Q: The target is a PTS EIIB type-2 domain-containing protein: MAGEKRILVACGTGVCTSTMAINKLKDALDKRGKLKLVKINQCKIAELASMAGENDLVVATTQVSAKINIPVVLGTAFLTGVGVDQVVEEIIGLLKI

The starting nanobody, numbered sequentially, is: DVQLVESGGGLVQPGGSLRLSCAYSGSIDGIITMDWYRQAPGKERELVAGIAVGRYVIADSTNYADSVKGRFTISRDSAKNTVYLQMNSLKPEDTAVYYCNADRYRYDKEYNYWGQGTQVTVSS

Predicted structure:
Amino acid sequence: MAGEKRILVACGTGVCTSTMAINKLKDALDKRGKLKLVKINQCKIAELASMAGENDLVVATTQVSAKINIPVVLGTAFLTGVGVDQVVEEIIGLLKI
Amino acid sequence: DVQLVESGGGLVQPGGSLRLSCAYSGSIDGIITMDWYRQAPGKERELVAGIAVGRYVIADSTNYADSVKGRFTISRDSAKNTVYLQMNSLKPEDTAVYYCNADRYRYDKEYNYWGQGTQVTVSS
Repeated sequence: MAGEKRILVACGTGVCTSTMAINKLKDALDKRGKLKLVKINQCKIAELASMAGENDLVVATTQVSAKINIPVVLGTAFLTGVGVDQVVEEIIGLLKI
Repeated sequence: DVQLVESGGGLVQPGGSLRLSCAYSGSIDGIITMDWYRQAPGKERELVAGIAVGRYVIADSTNYADSVKGRFTISRDSAKNTVYLQMNSLKPEDTAVYYCNADRYRYDKEYNYWGQGTQVTVSS
């Protein structure tokens, strides 16, 4: 059985925004039956370069300038509530779940 | 439907360079990755390089087969809906038909598309 996919949620300075983004991401994945296929971790943007290597995809709530070997997806939709379906489809596709 | 058109193949001497292009068009909403594969005579098709091209992808995310790392570079021009493979320091073992491949995920379904391929021949 293939191992679970790992999503790293990278947020700027606000703890509240990371919790909101993670909850929205979980809800959207759950509605599509995909939540059980992932493990979601979080970090600050400053930690991203060191933490990305153990993950399959990054969801960033702000722009990222660091070079990262895995896909980095802009996830502002999880804060605004607009365009969530489109971003989640892209995440699911990139993870192949 | 998605159409993929490869170009840039040809005959080149060992140590030479070529740049392949793959233009994608049609129902491109939902394309998330573009890959280059190659198939040498008598061998199975193998992944050469890949790049994430999704609408929400904001940092380059590329991967390479070990045999081409440091010699080949995959890149994209989103304004032209085109992906490139810059091939430097070419070797005879790079001789193959090179195929562009696109993954599209839309409406909870995965689609995969292939181009017709472009021949690269590295020979003295």

All structures and outcomes here are computed, not measured.

What does I58Y+Y105L do? Binder I58 pairs backbones with target V72 and touches V72 and L74; binder Y105 rests on target E89, I92 and G93.

A: It is predicted to impair binding severely. No reliable pose emerges, so contacts cannot explain the loss.

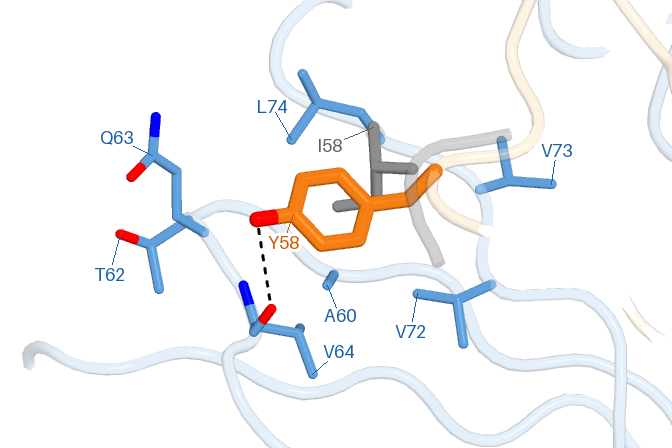
I58Y near target V72 and L74, with the old side chain gray, the new one orange and target residues blue. Here and below, any dashes link polar atoms that lie close in one sampled model; the text goes by what most predictions agree on, which may be fewer bonds.

Q: And V53I+G54S? Binder V53 has no stable contact, and G54 grazes target E90.

A: This variant is predicted to bind worse. Target E90 gains a hydrogen bond from S54 and a salt bridge from binder R55, but loses its bonds to the binder backbone at 55 and 56, possibly a poor trade.

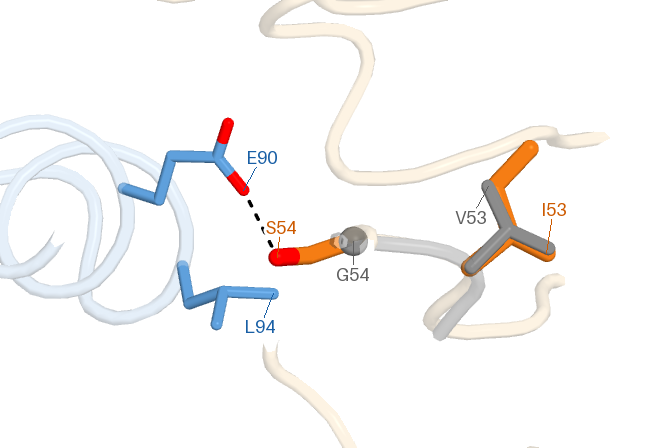
V53I+G54S with target E90 and L94.

Q: What about R55K+Y56H? Both backbones bond to target E90, while Y56 also pairs backbones with target L74 and lies against Q86, V87 and E90.

A: It is a better predicted binder and becomes the template for further substitutions. Those contacts persist, and H56 adds a side-chain hydrogen bond to target E90. A ring nitrogen donating to the carboxylate may explain the gain, though K55 could contribute.

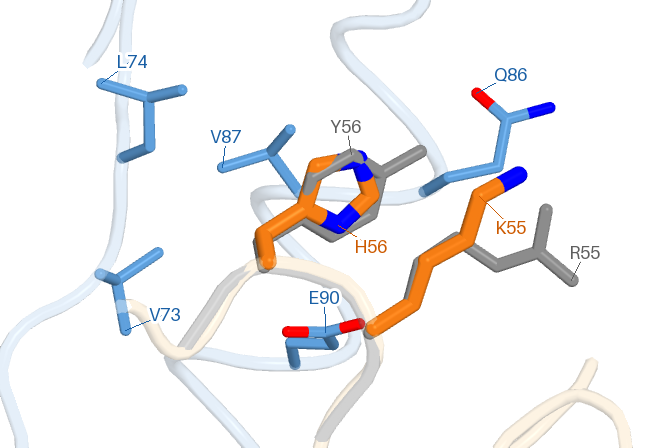
R55K+Y56H with target L74, Q86, V87 and E90.

Q: How does I32W+T33I+V57L fare? Binder I32 sits against target E90, G93 and L94. T33 brushes target L94, and V57 skims target V72, V73, E90 and L94.

A: It is predicted to bind far worse. I33 reaches target K96 and L57 meets target P71 and L94, but W32 has no lasting contact, and binder I58 leaves target L74. The added bulk may disturb the fit.

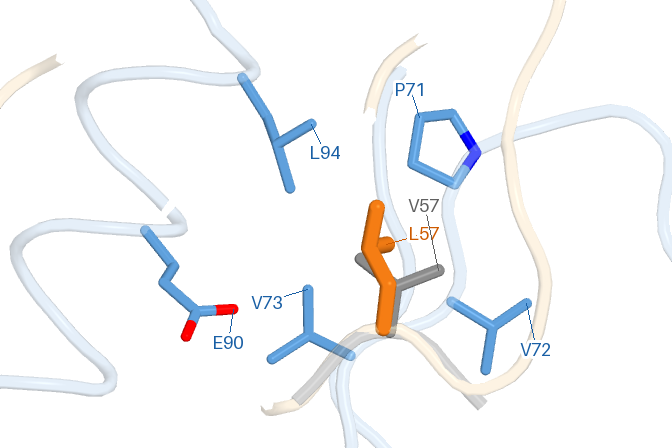
V57L with target P71, V72 and L94.

Q: What of I32V+R106G+D108E? I32 touches target E90, G93 and L94. In CDR3, R106 grazes target E89, while D108 sits near that acid and forms a salt bridge with target R32.

A: The combination is predicted to be strongly deleterious. V32 loses target E90, E108 loses the bridge, and binder Y107 loses its backbone bond to target E89. A new bridge from binder E110 to target K96 apparently cannot compensate.

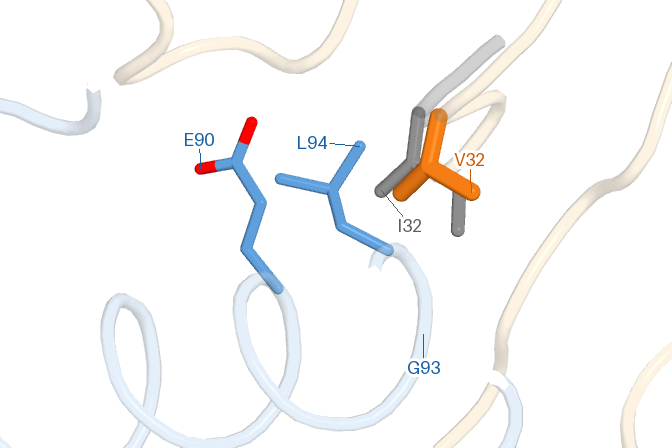
I32V with target E90, G93 and L94.

Q: And V57H+R106N? V57 lightly touches target V72, V73, E90 and L94, and R106 just reaches target E89.

A: This is a much poorer predicted binder. Its placement on the target is too uncertain to show why.

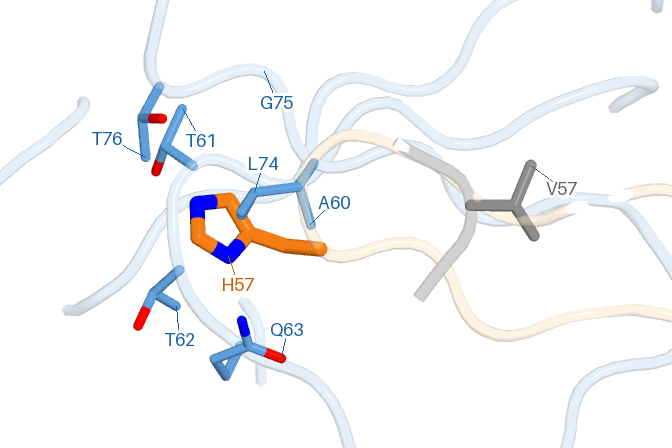
V57H laid onto the template's pose, with target T62, Q63 and L74.

Q: What happens with K55R+H56F+Y107G? K55 and H56 hydrogen-bond to target E90, and the Y107 backbone to target E89.

A: It is predicted to impair binding. The backbone bonds survive, but phenylalanine cannot supply histidine's side-chain bond to E90. That may be the cost, as may a looser CDR3 with glycine.

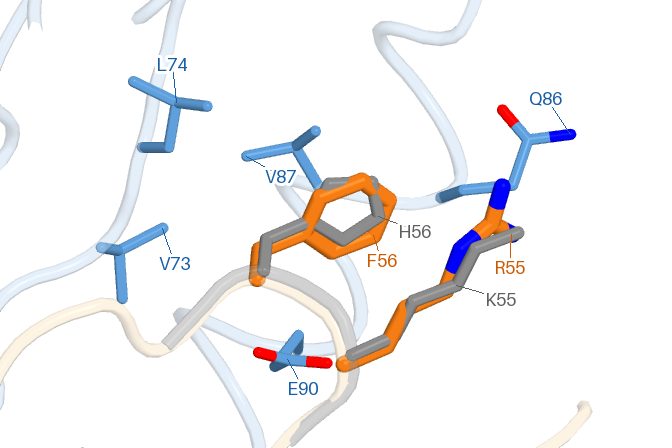
K55R+H56F with target Q86, V87 and E90.

Q: How about H56F+V57E+A59F? H56 bonds to target E90, V57 brushes it, and A59 touches target V72.

A: The variant is predicted to bind worse. F59 spreads over target V64 through K67, but the histidine bond disappears and E57, despite a backbone bond to target E90, brings negative charge beside it. These costs plausibly outweigh the extra packing.

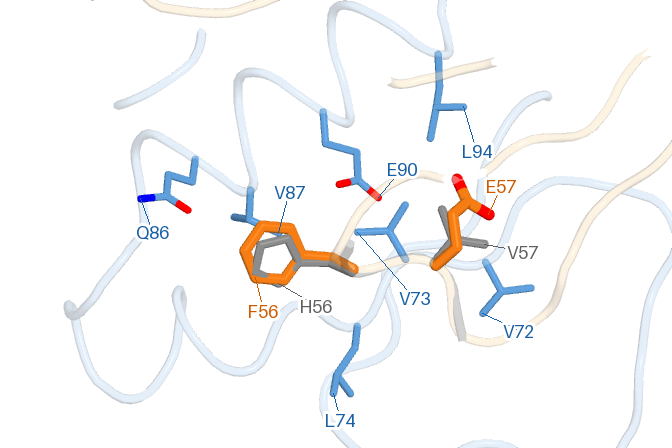
H56F+V57E with target L74, E90 and L94.

Q: What does G54A+D108G+K109R do? G54 grazes target E90, D108 bridges to target R32 near E89, and K109 has no regular partner.

A: It is predicted to improve binding and becomes the template. A54 nestles against target E90, the G108 backbone bonds to target E89, and binder D29 bonds to target Q86; R109 stays free. Snugger packing and relief of acid-acid repulsion may together outweigh the lost bridge.

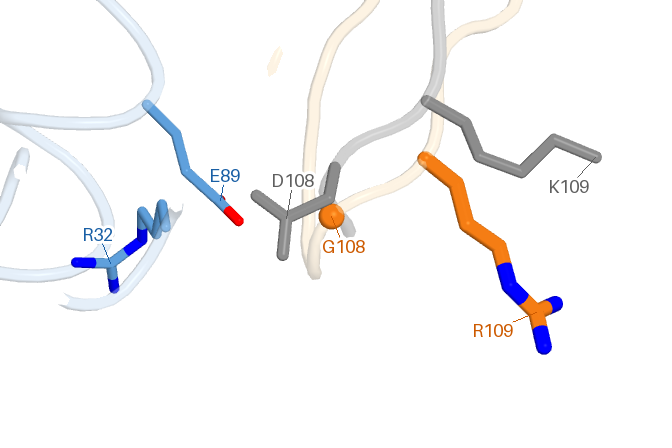
D108G+K109R with target R32 and E89.

Q: And I32S+H56Y? I32 covers target E90, G93 and L94, and the H56 ring bonds to E90.

A: The pair is predicted to be highly deleterious. S32 bonds to the backbone of target G93 but no longer reaches E90, and Y56 lacks the ring's hydrogen bond. Both probably loosen the hold on this helix.

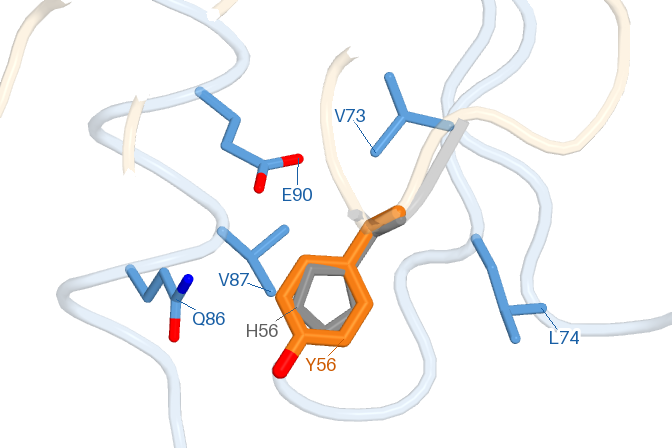
H56Y with target Q86, V87 and E90.

Q: What about A52L+A54V+Y105H? A52 skims target L94, A54 meets target E90, and Y105 lies on target E89 and I92.

A: It is predicted to bind much worse. L52 and V54 press on target L94, but target E90 loses binder I32 and the K55 backbone bond, and H105 trades target E89 for G93. Larger CDR2 side chains may wedge the surfaces apart.

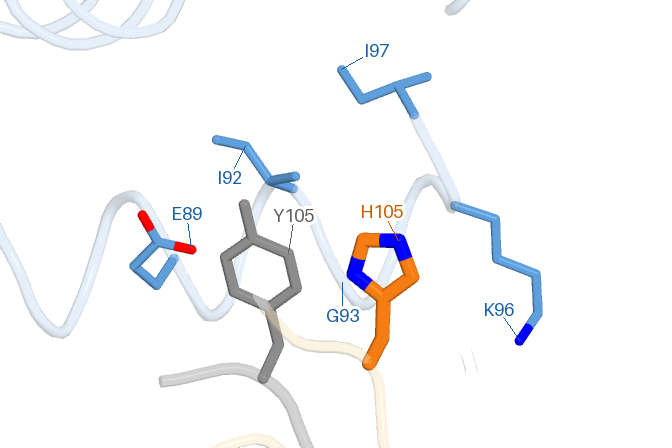
Y105H with target E89, I92 and G93.

Q: How does M34V+A59G fare? M34 makes no consistent contact, and A59 touches target V72.

A: It is predicted to be beneficial and is the new template. Neither new residue steadily touches the target, and binder I58 loses target V64, so the contacts leave the gain unexplained.

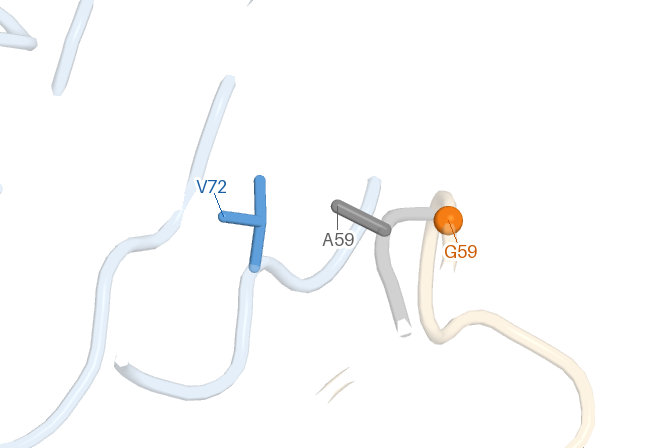
A59G with target V72.

Q: What of A52F+H56M? A52 brushes target L94; H56 lies against target Q86, V87 and E90, bonding to the last.

A: This is a far poorer predicted binder. F52 reaches target P71 and L94, but M56 loses target Q86 and the side-chain bond, and binder I32 and A54 come off target E90. As with leucine, bulk at 52 may displace its neighbors.

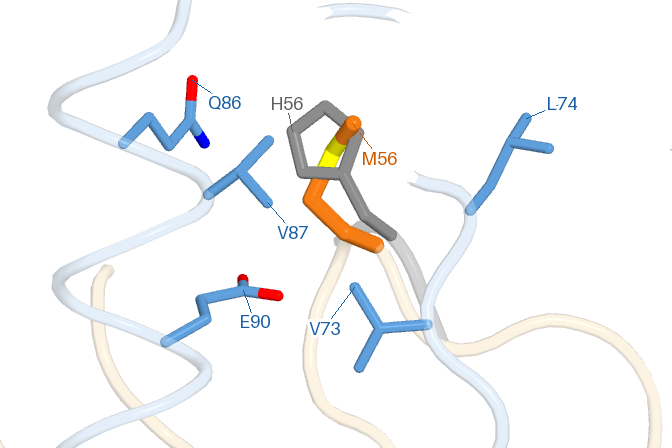
H56M with target Q86, V87 and E90.

Q: And G30K+H56G? G30 just reaches target Q86, while H56 engages target L74, Q86, V87 and E90.

A: It is predicted to impair binding greatly, and no dependable pose results. Removing a well-packed ring is a plausible cause, but the lysine's effect cannot be separated.

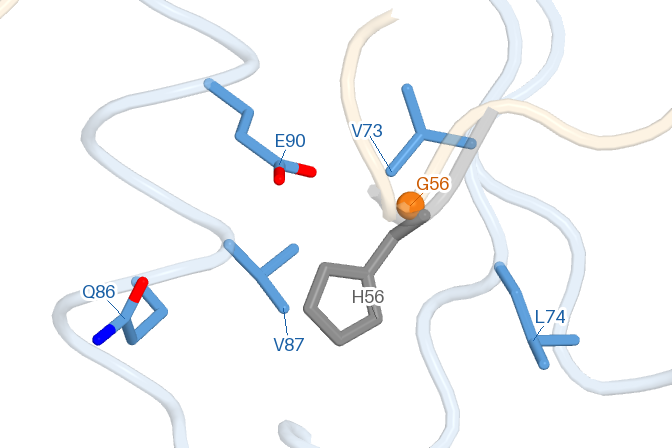
H56G with target L74, Q86, V87 and E90.

Q: What happens with D29F+G108K? D29 hydrogen-bonds to target Q86, and the G108 backbone to target E89.

A: The variant is predicted to bind far worse. Both bonds vanish: F29 merely leans on Q86, and K108 skims target K31, R32 and E89. The lost bonds probably matter, and those basic neighbors may disfavor lysine.

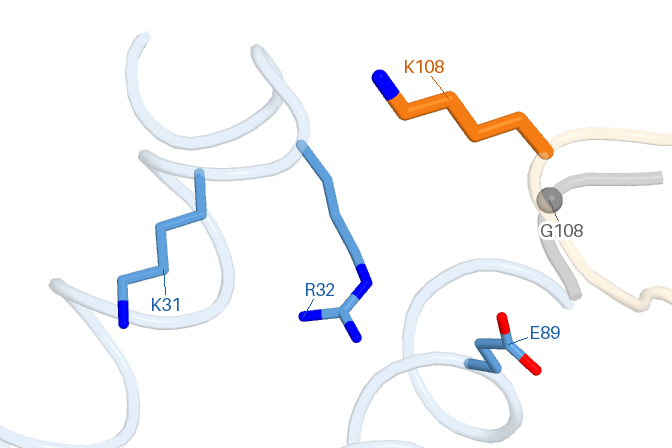
G108K with target K31, R32 and E89.

Q: How about I58Y+R106L? I58 lies along target V72 and L74; R106 now touches target Q86 and forms a salt bridge with E89.

A: It is predicted to be strongly deleterious. Y58 keeps its contacts and adds bonds to the backbone of target T62 and V64, but uncharged L106 cannot form the bridge. That loss may dominate, although both variants with Y58 fare badly.

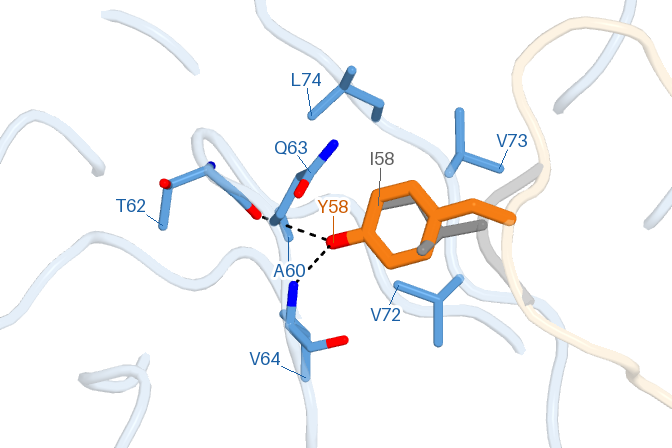
I58Y with target T62, V64, V72 and L74.

Q: And R106Q+G108F? Both positions hold target E89, R106 by charge and G108 through its backbone.

A: This is a much poorer predicted binder. Q106 only grazes E89, and F108 rests on target R32 without the backbone bond. Releasing E89 is the likely cost.

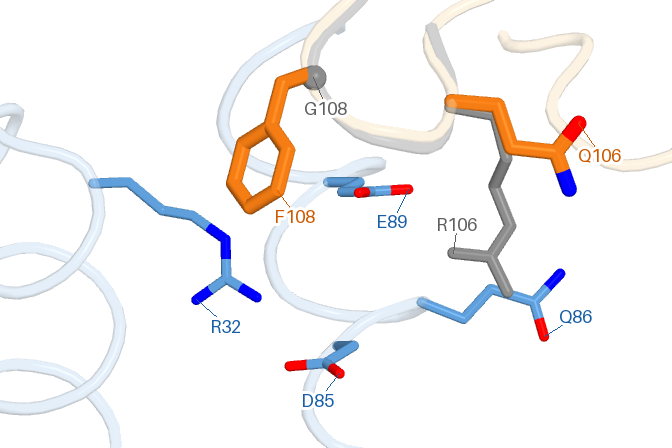
R106Q+G108F with target R32, Q86 and E89.

Q: What does K55R+H56Y+G59A do? K55 and H56 bond to target E90, and G59 has no stable contact.

A: Restoring these starting residues is predicted to impair binding. A59 regains target V72 and binder I58 regains target V64, but Y56 lacks the side-chain bond to E90, again suggesting that this bond matters.

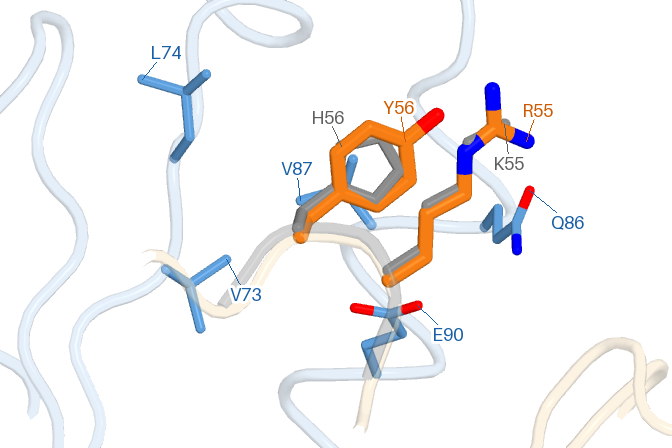
K55R+H56Y with target Q86, V87 and E90.

Q: Which design is best overall?

A: The template carrying M34V+G54A+R55K+Y56H+A59G+D108G+K109R is predicted to bind far better than the start, with a confidently modelled interface: DVQLVESGGGLVQPGGSLRLSCAYSGSIDGIITVDWYRQAPGKERELVAGIAVAKHVIGDSTNYADSVKGRFTISRDSAKNTVYLQMNSLKPEDTAVYYCNADRYRYGREYNYWGQGTQVTVSS

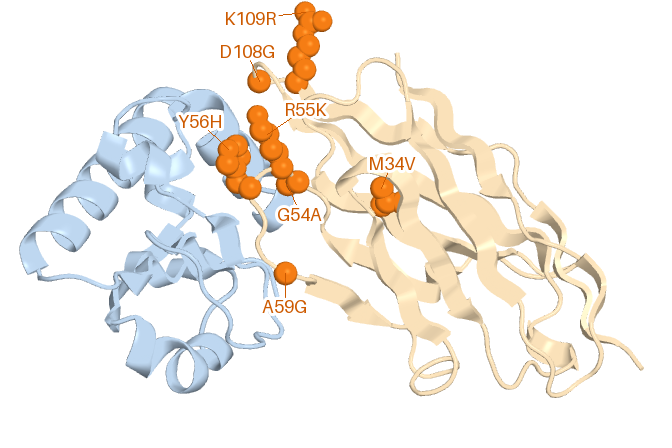
The final complex, with the target pale blue, the binder pale orange and side chains that differ from the start as orange spheres.

Q: What does this target want from a binder?

A: The predictions favor a CDR2 that pairs backbones with the target's strand, H56 with L74 and I58 with V72, while helping to enclose E90 on the target's helix. Around that glutamate they favor a hydrogen-bonding histidine at binder position 56, the K55 backbone, a small alanine at 54 and a hydrophobic isoleucine at 32.

In CDR3, they favor holding target E89 with a positive R106, an aromatic Y105 and the backbones of Y107 and G108. Binder D103 pairs with target K96, and binder D29 with target Q86.

They disfavor bulk at binder positions 52, 54, 57 and 108, acids beside target E89 or E90, and replacing binder I32, H56, I58 or R106. Every variant combines substitutions, so these preferences are inferences, but extra packing repeatedly fails to make up for lost bonds to the target's E89 and E90.